Reshaping a minibinder against a PTS EIIB domain

Our target is a PTS EIIB type-3 domain-containing protein from an unclassified Chloroflexota bacterium, and the sequence here may be just one domain of it.

Target: MGASADSSAALRVIMVCAGGMSSSLVEGHIRQAAEAVGLALDLRSMSVFELERIDFGLAPAVDVILVAPQVRFLRRSVERRTAPAGIAVLSIEPMDFGMADGEAILHKLLTATGRAPAARA

The site we will look at spans several target helices, including the stretches from Arg72 to Arg80 and Pro94 to Met99, together with loops carrying Ala18 and Pro69 to Val71. We begin with a 94-residue minibinder that has no reliable predicted position on the target.

Starting binder: SSESEKRRVISIIFNVYDYIINLVEEEFEEEEEEEEFEEEELEAFARIFIFIDDLLYAVLGGEISPSSALILLIRIFRLAIRAIRAFRRRRRRR

Folding the sequences together gives this model.
Amino acid sequence: MGASADSSAALRVIMVCAGGMSSSLVEGHIRQAAEAVGLALDLRSMSVFELERIDFGLAPAVDVILVAPQVRFLRRSVERRTAPAGIAVLSIEPMDFGMADGEAILHKLLTATGRAPAARA
Amino acid sequence: SSESEKRRVISIIFNVYDYIINLVEEEFEEEEEEEEFEEEELEAFARIFIFIDDLLYAVLGGEISPSSALILLIRIFRLAIRAIRAFRRRRRRR
């Protein structure tokens, strides 16, 4: 039950997007990429309106917020709200999102958080 | 070649996407701590970007032809530019 507390602890990621079916596809592809490299990933997608309702002072720890290109104009607002909690905010490149390139997006996550793919060894 | 055409249209859609987003950021970027966007602005841009997201999905899934997608993209682009101009005018009048 508590086996995932340390280096095996899931990377906790929120992807904020406008909604729609493309977000579900991108989410699934990121999960597939994470599984392929042995990364424990707790990924959730939220609309911009759902994100505005979160109190990051009360919410469980979040490691990274990914900002989908369609809501990139909210990035400064997200950064301002999450800076006290030390949450990293990353923009997803438009081409990576449009092609649902989960591997490219995962690579950005790993680079930003300093995690290496676990399965390469 | 159908797959190649899809990739080309997706690329065009994201170039337009990126252009609109950069324009919104440039035109509405302020150095102050107050909220950058009013509720009306947020709602208008969110609706535009949901539309573009749905267009991307329709092209990826083959639900719409590349030519139809480009037509809709032109219409969405014109709507976005009109919205940006309208909101800029309002802000300058304040």

All the structures and binding effects here are computed, not measured. Each candidate carries replacements in the binder and is compared with the parent, the best design up to that point.

1. I10V+F14G scores below the parent. Both replacements shrink hydrophobic side chains in the binder's first helix, and glycine also tends to loosen helices. Neither design docks convincingly, so contacts cannot explain the drop.

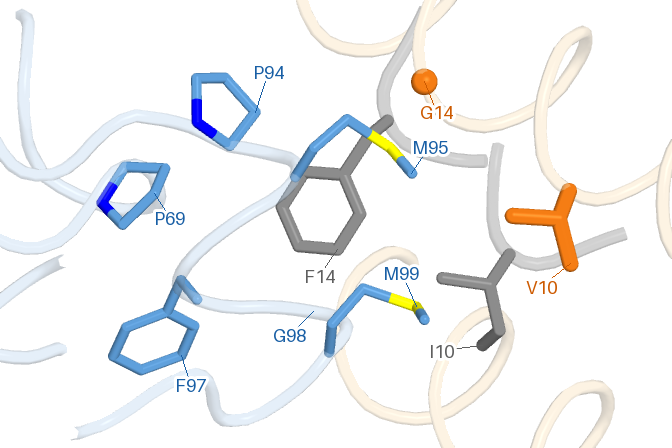
F14G+I10V near target Pro69, Pro94, Met95 and Phe97, with old side chains in gray, new ones in orange and target residues in blue. These views use one predicted model apiece and draw its polar contacts as dashes; some don't hold up in repeat predictions, and the text doesn't count them.

2. S11M+I21F is predicted to bind more weakly. It adds hydrophobic bulk to the first helix, but the binder's placement remains uncertain, leaving no contacts to interpret.

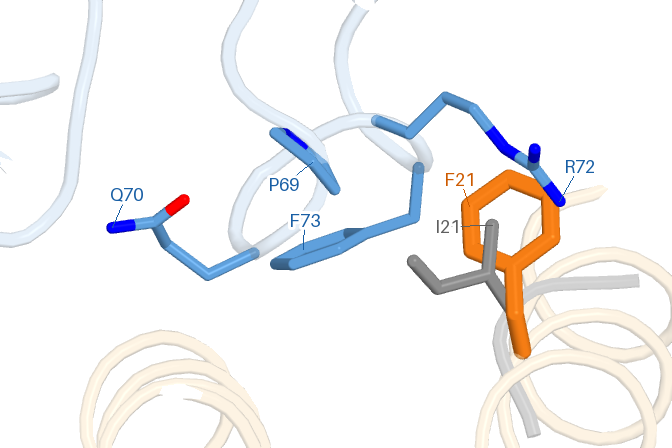
I21F beside target Pro69, Gln70, Arg72 and Phe73.

3. With E30D+I50T, the score hardly moves. The binder's Asp30 finds no lasting partner, and its Thr50, in the second helix, only grazes target Ala18. We keep the starting design.

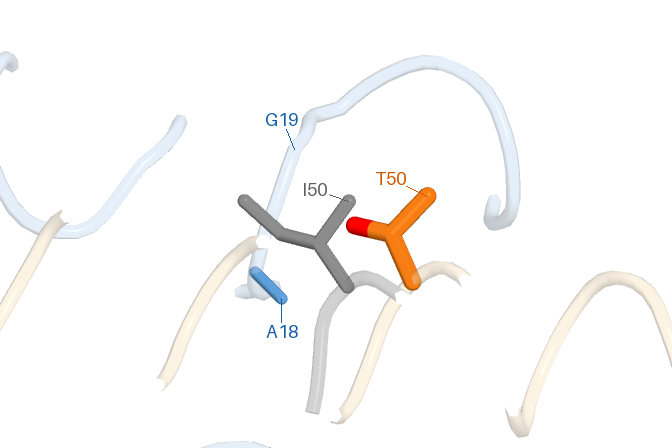
I50T with target Ala18 and Gly19.

4. I21E+L42I scores far above the parent, and we now have a credible complex. In the binder's first helix, Glu21 forms a salt bridge with target Arg72 and lies against that arginine and Phe73. In the second, Ile42 packs against target Phe49 and Leu74. An acid meets a base and a hydrophobic side chain meets a greasy patch, though we cannot divide the credit. This becomes the parent.

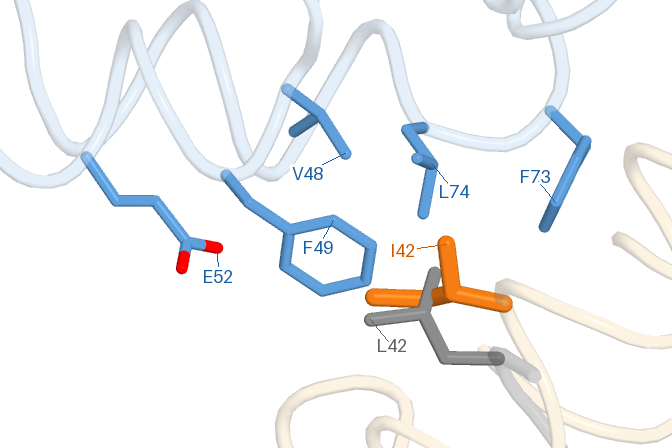
L42I among target Val48, Phe49, Glu52, Phe73 and Leu74.

5. For D18L, the prediction is weaker binding. Asp18, in the binder's first helix, forms a salt bridge with target Arg72, whereas leucine merely brushes Arg72 and Pro94. Binder Phe28 also takes over from Phe37 against target Phe73 and Leu74. The lost charge pair is the likely cost.

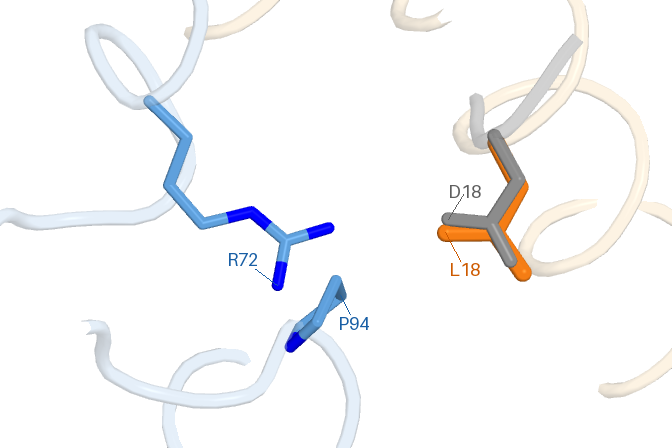
D18L next to target Arg72 and Pro94.

6. E39Q scores level with the parent, which stays. Glutamate and glutamine both rest on target Phe49 from the binder's second helix, so the charge seems dispensable. A hydrogen bond from binder Asp53 to target Ser22 disappears with no evident penalty.

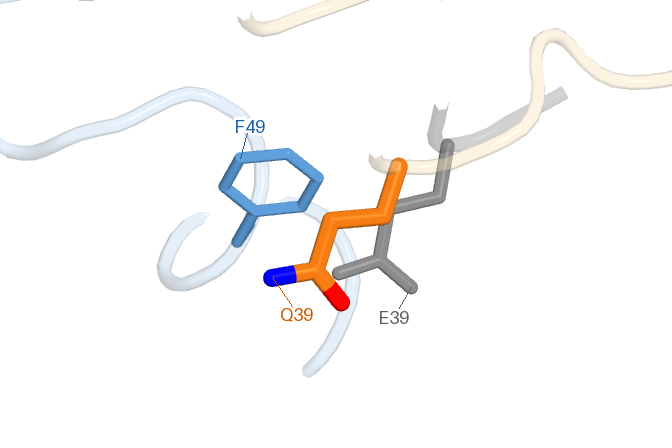
E39Q alongside target Phe49.

7. I42W is predicted to bind far more weakly. Isoleucine fits against target Phe49 and Leu74, but with tryptophan the binder has no dependable placement. The double ring is probably too large for this spot.

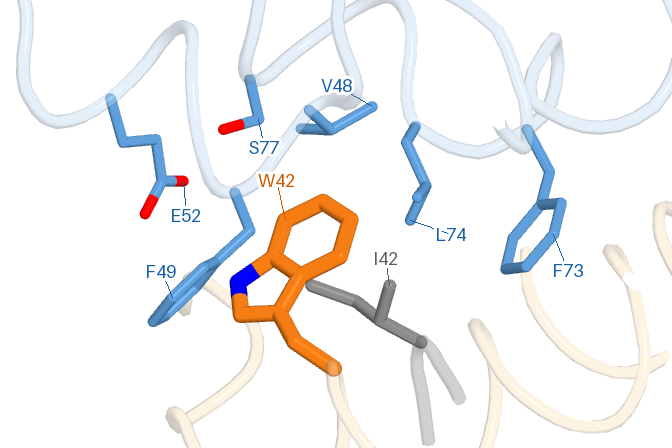
I42W amid target Val48, Phe49, Leu74 and their neighbors.

8. D18V+A46F falls far below the parent. Valine cannot keep binder Asp18's salt bridge to target Arg72. Phenylalanine puts a ring in the second helix where Ala46 lightly touches target Ala18, Gln70, Val71 and Phe73. The docking becomes unreliable, perhaps through lost charge, crowding or both.

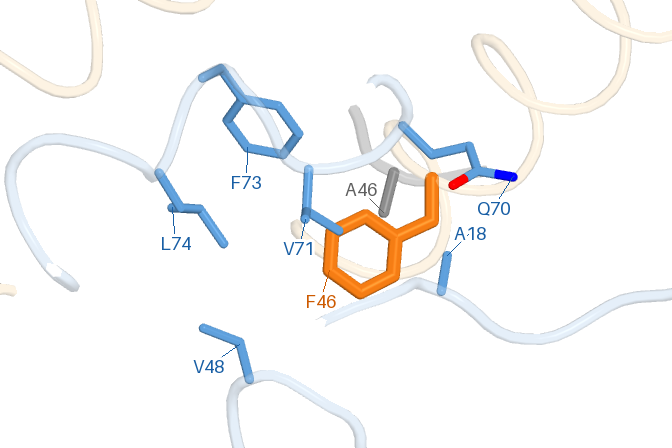
A46F facing target Ala18, Gln70, Val71 and Phe73.

9. F37I+F45W also scores far below the parent. Phe37, in the binder's connecting loop, packs on target Phe73 and Leu74, while Phe45, in the second helix, meets that same Phe73. With one shrunk and the other enlarged, no trustworthy complex emerges, and we cannot single out either replacement.

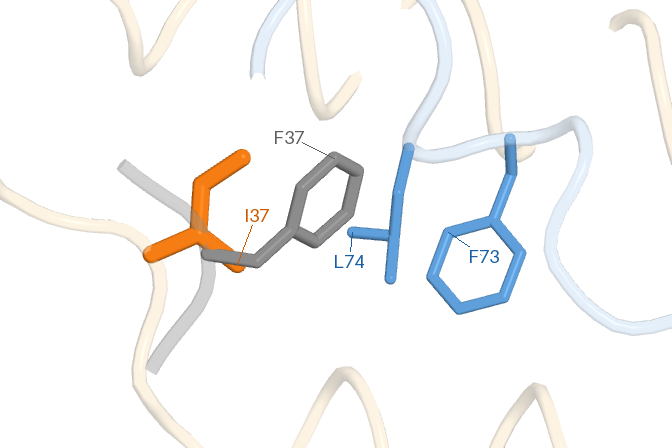
F37I near target Phe73 and Leu74, with the candidate laid onto the parent's pose.

10. E31S+D53I is predicted to bind more tightly. Binder loop position 31 has no stable contact before or after. In the second helix, Asp53 hydrogen-bonds to target Ser22 and touches Phe97, while isoleucine packs on Pro69 instead. The binder shifts, its Glu25 gaining salt bridges to target Arg75 and Arg76, and its Phe37, Glu43 and Ile50 each losing a contact. A nonpolar side chain plausibly suits the proline, but it is not tested alone. Both replacements go forward.

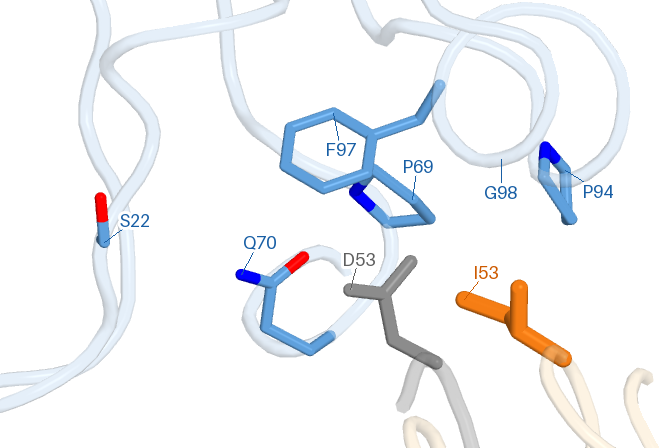
D53I with target Ser22, Pro69, Pro94 and Phe97.

11. A46T scores far above the parent and replaces it. Alanine packs on target Gln70, whereas threonine makes only glancing contact with Ala18, Gln70, Val71 and Phe73, which hardly explains the gain. Elsewhere, binder Tyr17 now packs against and hydrogen-bonds to target Arg72, and binder Phe37 returns to Phe73, although Glu25 lets go of target Phe73 and Arg76. The slightly larger side chain may help by reseating the helices.

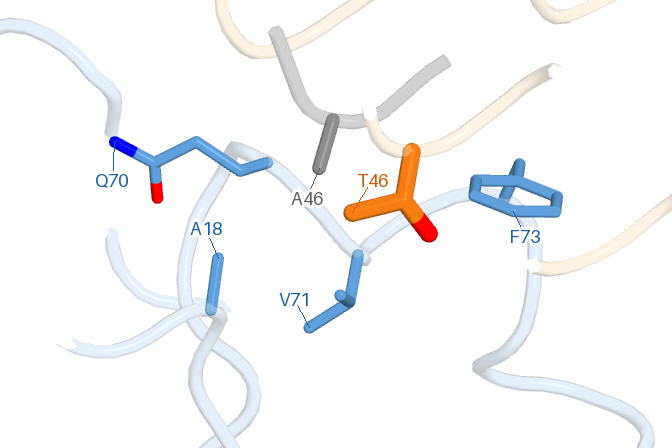
A46T close to target Ala18, Gln70, Val71 and Phe73.

12. E33A leaves predicted binding essentially unchanged. Neither side chain at this binder loop position holds on to the target, so we keep the parent.

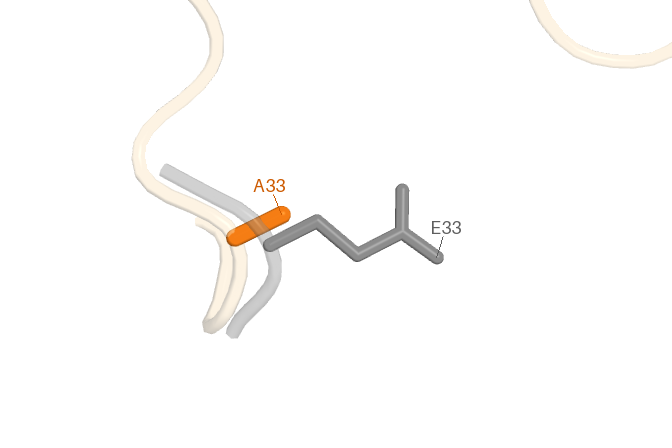
E33A, with no target residue near enough to draw.

13. Tighter binding is predicted for Y57E. Tyr57, in the binder's second helix, hydrogen-bonds to the backbone of target Pro94 and Gly98 and packs on Phe97 and Gly98. Glutamate keeps the Gly98 contact and hydrogen-bonds to Ser22. Meanwhile binder Ile53, Leu56 and Leu60 gain packing on target Phe97, Pro94 and Gly98, respectively. Removing the ring may let the helix settle closer. This is our new parent.

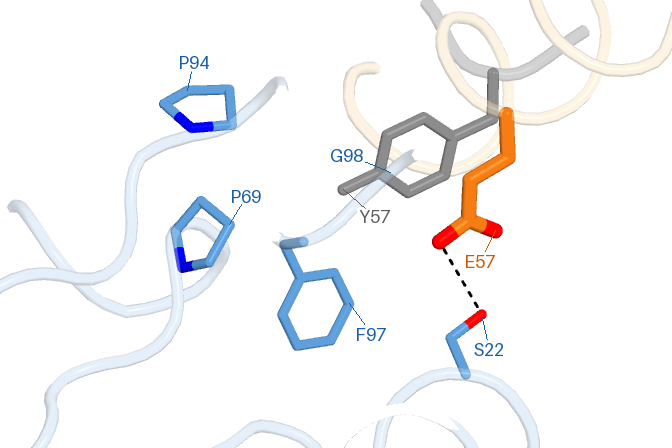
Y57E near target Ser22, Pro94, Phe97 and Gly98.

14. E21K+T46I scores below the parent. Binder Glu21 has salt bridges to target Arg72 and Arg75, and lysine instead brings a positive charge up to Arg72. Binder Tyr17 and Asp18 lose that arginine too. At position 46, isoleucine keeps threonine's packing on target Val71 and adds Phe73, which binder Glu25 and Phe28 also reach. Repulsion is the likelier cause, though the two replacements are not separated.

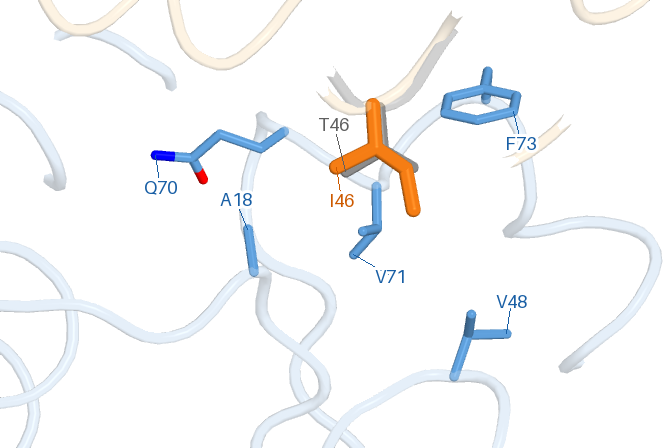
T46I surrounded by target Ala18, Val48, Gln70, Val71 and Phe73.

15. E34G+F37V comes out about even with the parent, which we retain. The binder loop gives up Glu34's salt bridge to target Arg80, Glu36's links to Ser77 and Arg80, and Phe37's packing on Phe73 and Leu74. Binder Phe28 and Thr46 move onto target Phe73, perhaps compensating. These loop contacts appear expendable here.

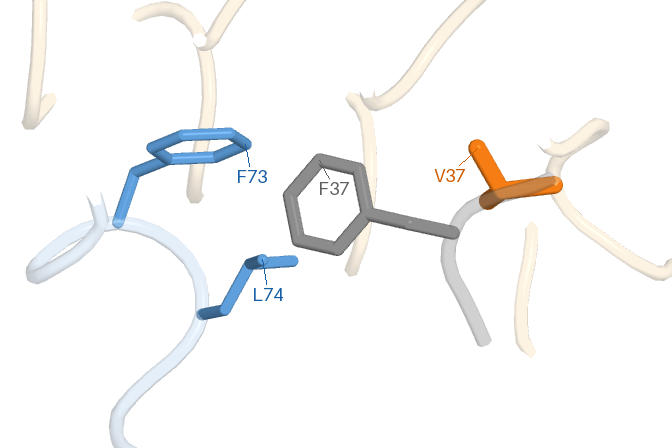
F37V opposite target Phe73 and Leu74.

16. I53L makes no real difference to the score. Leucine keeps isoleucine's packing on target Pro69, Gln70 and Pro94, missing only Phe97. Either hydrophobic shape seems to serve, and the parent stands.

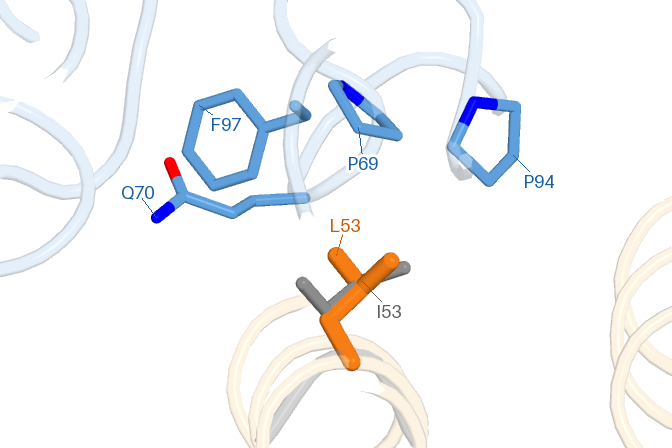
I53L against target Pro69, Gln70, Pro94 and Phe97.

17. E39L is predicted to bind about as tightly as the parent and is not adopted. Leucine lies on target Phe49 just as glutamate does, while binder Glu43 slips off that ring. Added hydrophobicity brings no apparent advantage.

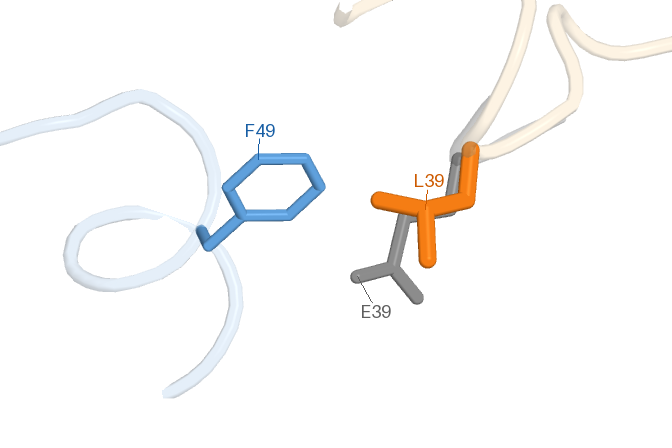
E39L beside target Phe49.

18. L56I scores below the parent. Leu56, in the binder's second helix, packs on target Pro94, which isoleucine scarcely reaches. Binder Ile53 also loses target Gln70, and Leu60 loses Gly98. Branching nearer the backbone probably spoils the fit along this stretch.

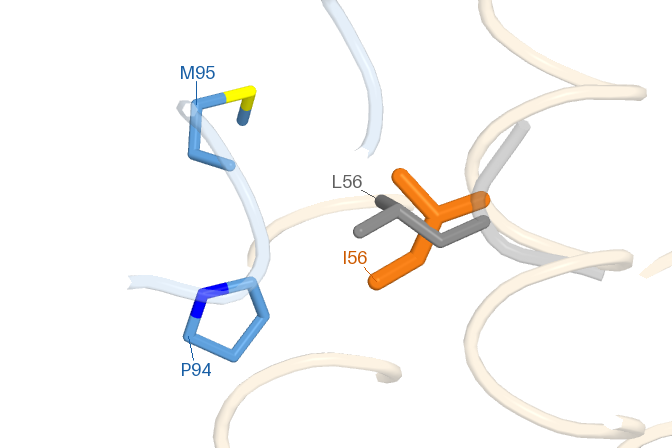
L56I next to target Pro94 and Met95.

The best design overall is therefore candidate 13, carrying I21E+E31S+L42I+A46T+D53I+Y57E. It scores far above the start, and its interface is predicted with confidence.

Final binder: SSESEKRRVISIIFNVYDYIENLVEEEFEESEEEEEFEEEEIEAFTRIFIFIIDLLEAVLGGEISPSSALILLIRIFRLAIRAIRAFRRRRRRR

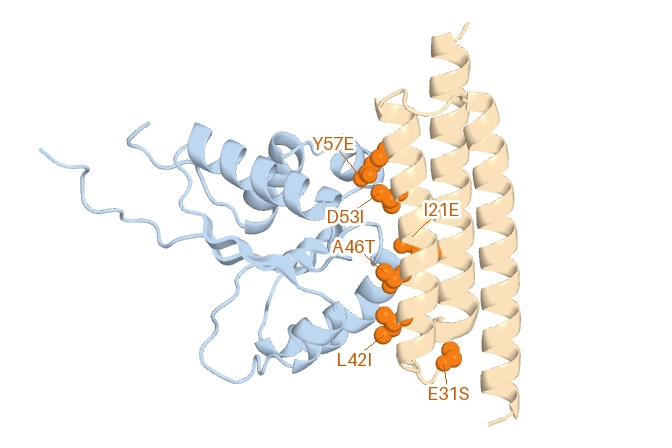
The whole final complex, with the target in pale blue, the binder in pale orange and side chains that differ from the start as orange spheres.

So what does this target want? The predictions favor a first helix that offers acids to the target's arginines: Asp18 and Glu21 to Arg72, and Glu21 and Glu25 to Arg75. Binder Tyr17 supports them by hydrogen-bonding to target Arg72 and the Pro69 backbone, while Phe14 covers Pro94 and Met95.

Along the second helix, they favor carefully sized, mostly hydrophobic side chains: Ile42 on target Phe49 and Leu74, a compact Thr46 on Val71, isoleucine or leucine at 53 on Pro69 and Pro94, and Leu56 on Pro94. Glutamate is preferred to tyrosine at 57, where it reaches target Ser22. Binder Phe45, Phe49, Ile50 and Leu60 extend the packing, though none is tested alone. Position 39 and the loop positions sampled look tolerant.

The models argue against removing the acid at binder position 18, tryptophan at 42 and isoleucine at 56. Less certainly, because they come in paired replacements, they also disfavor lysine at 21 and greater bulk at 45 or 46.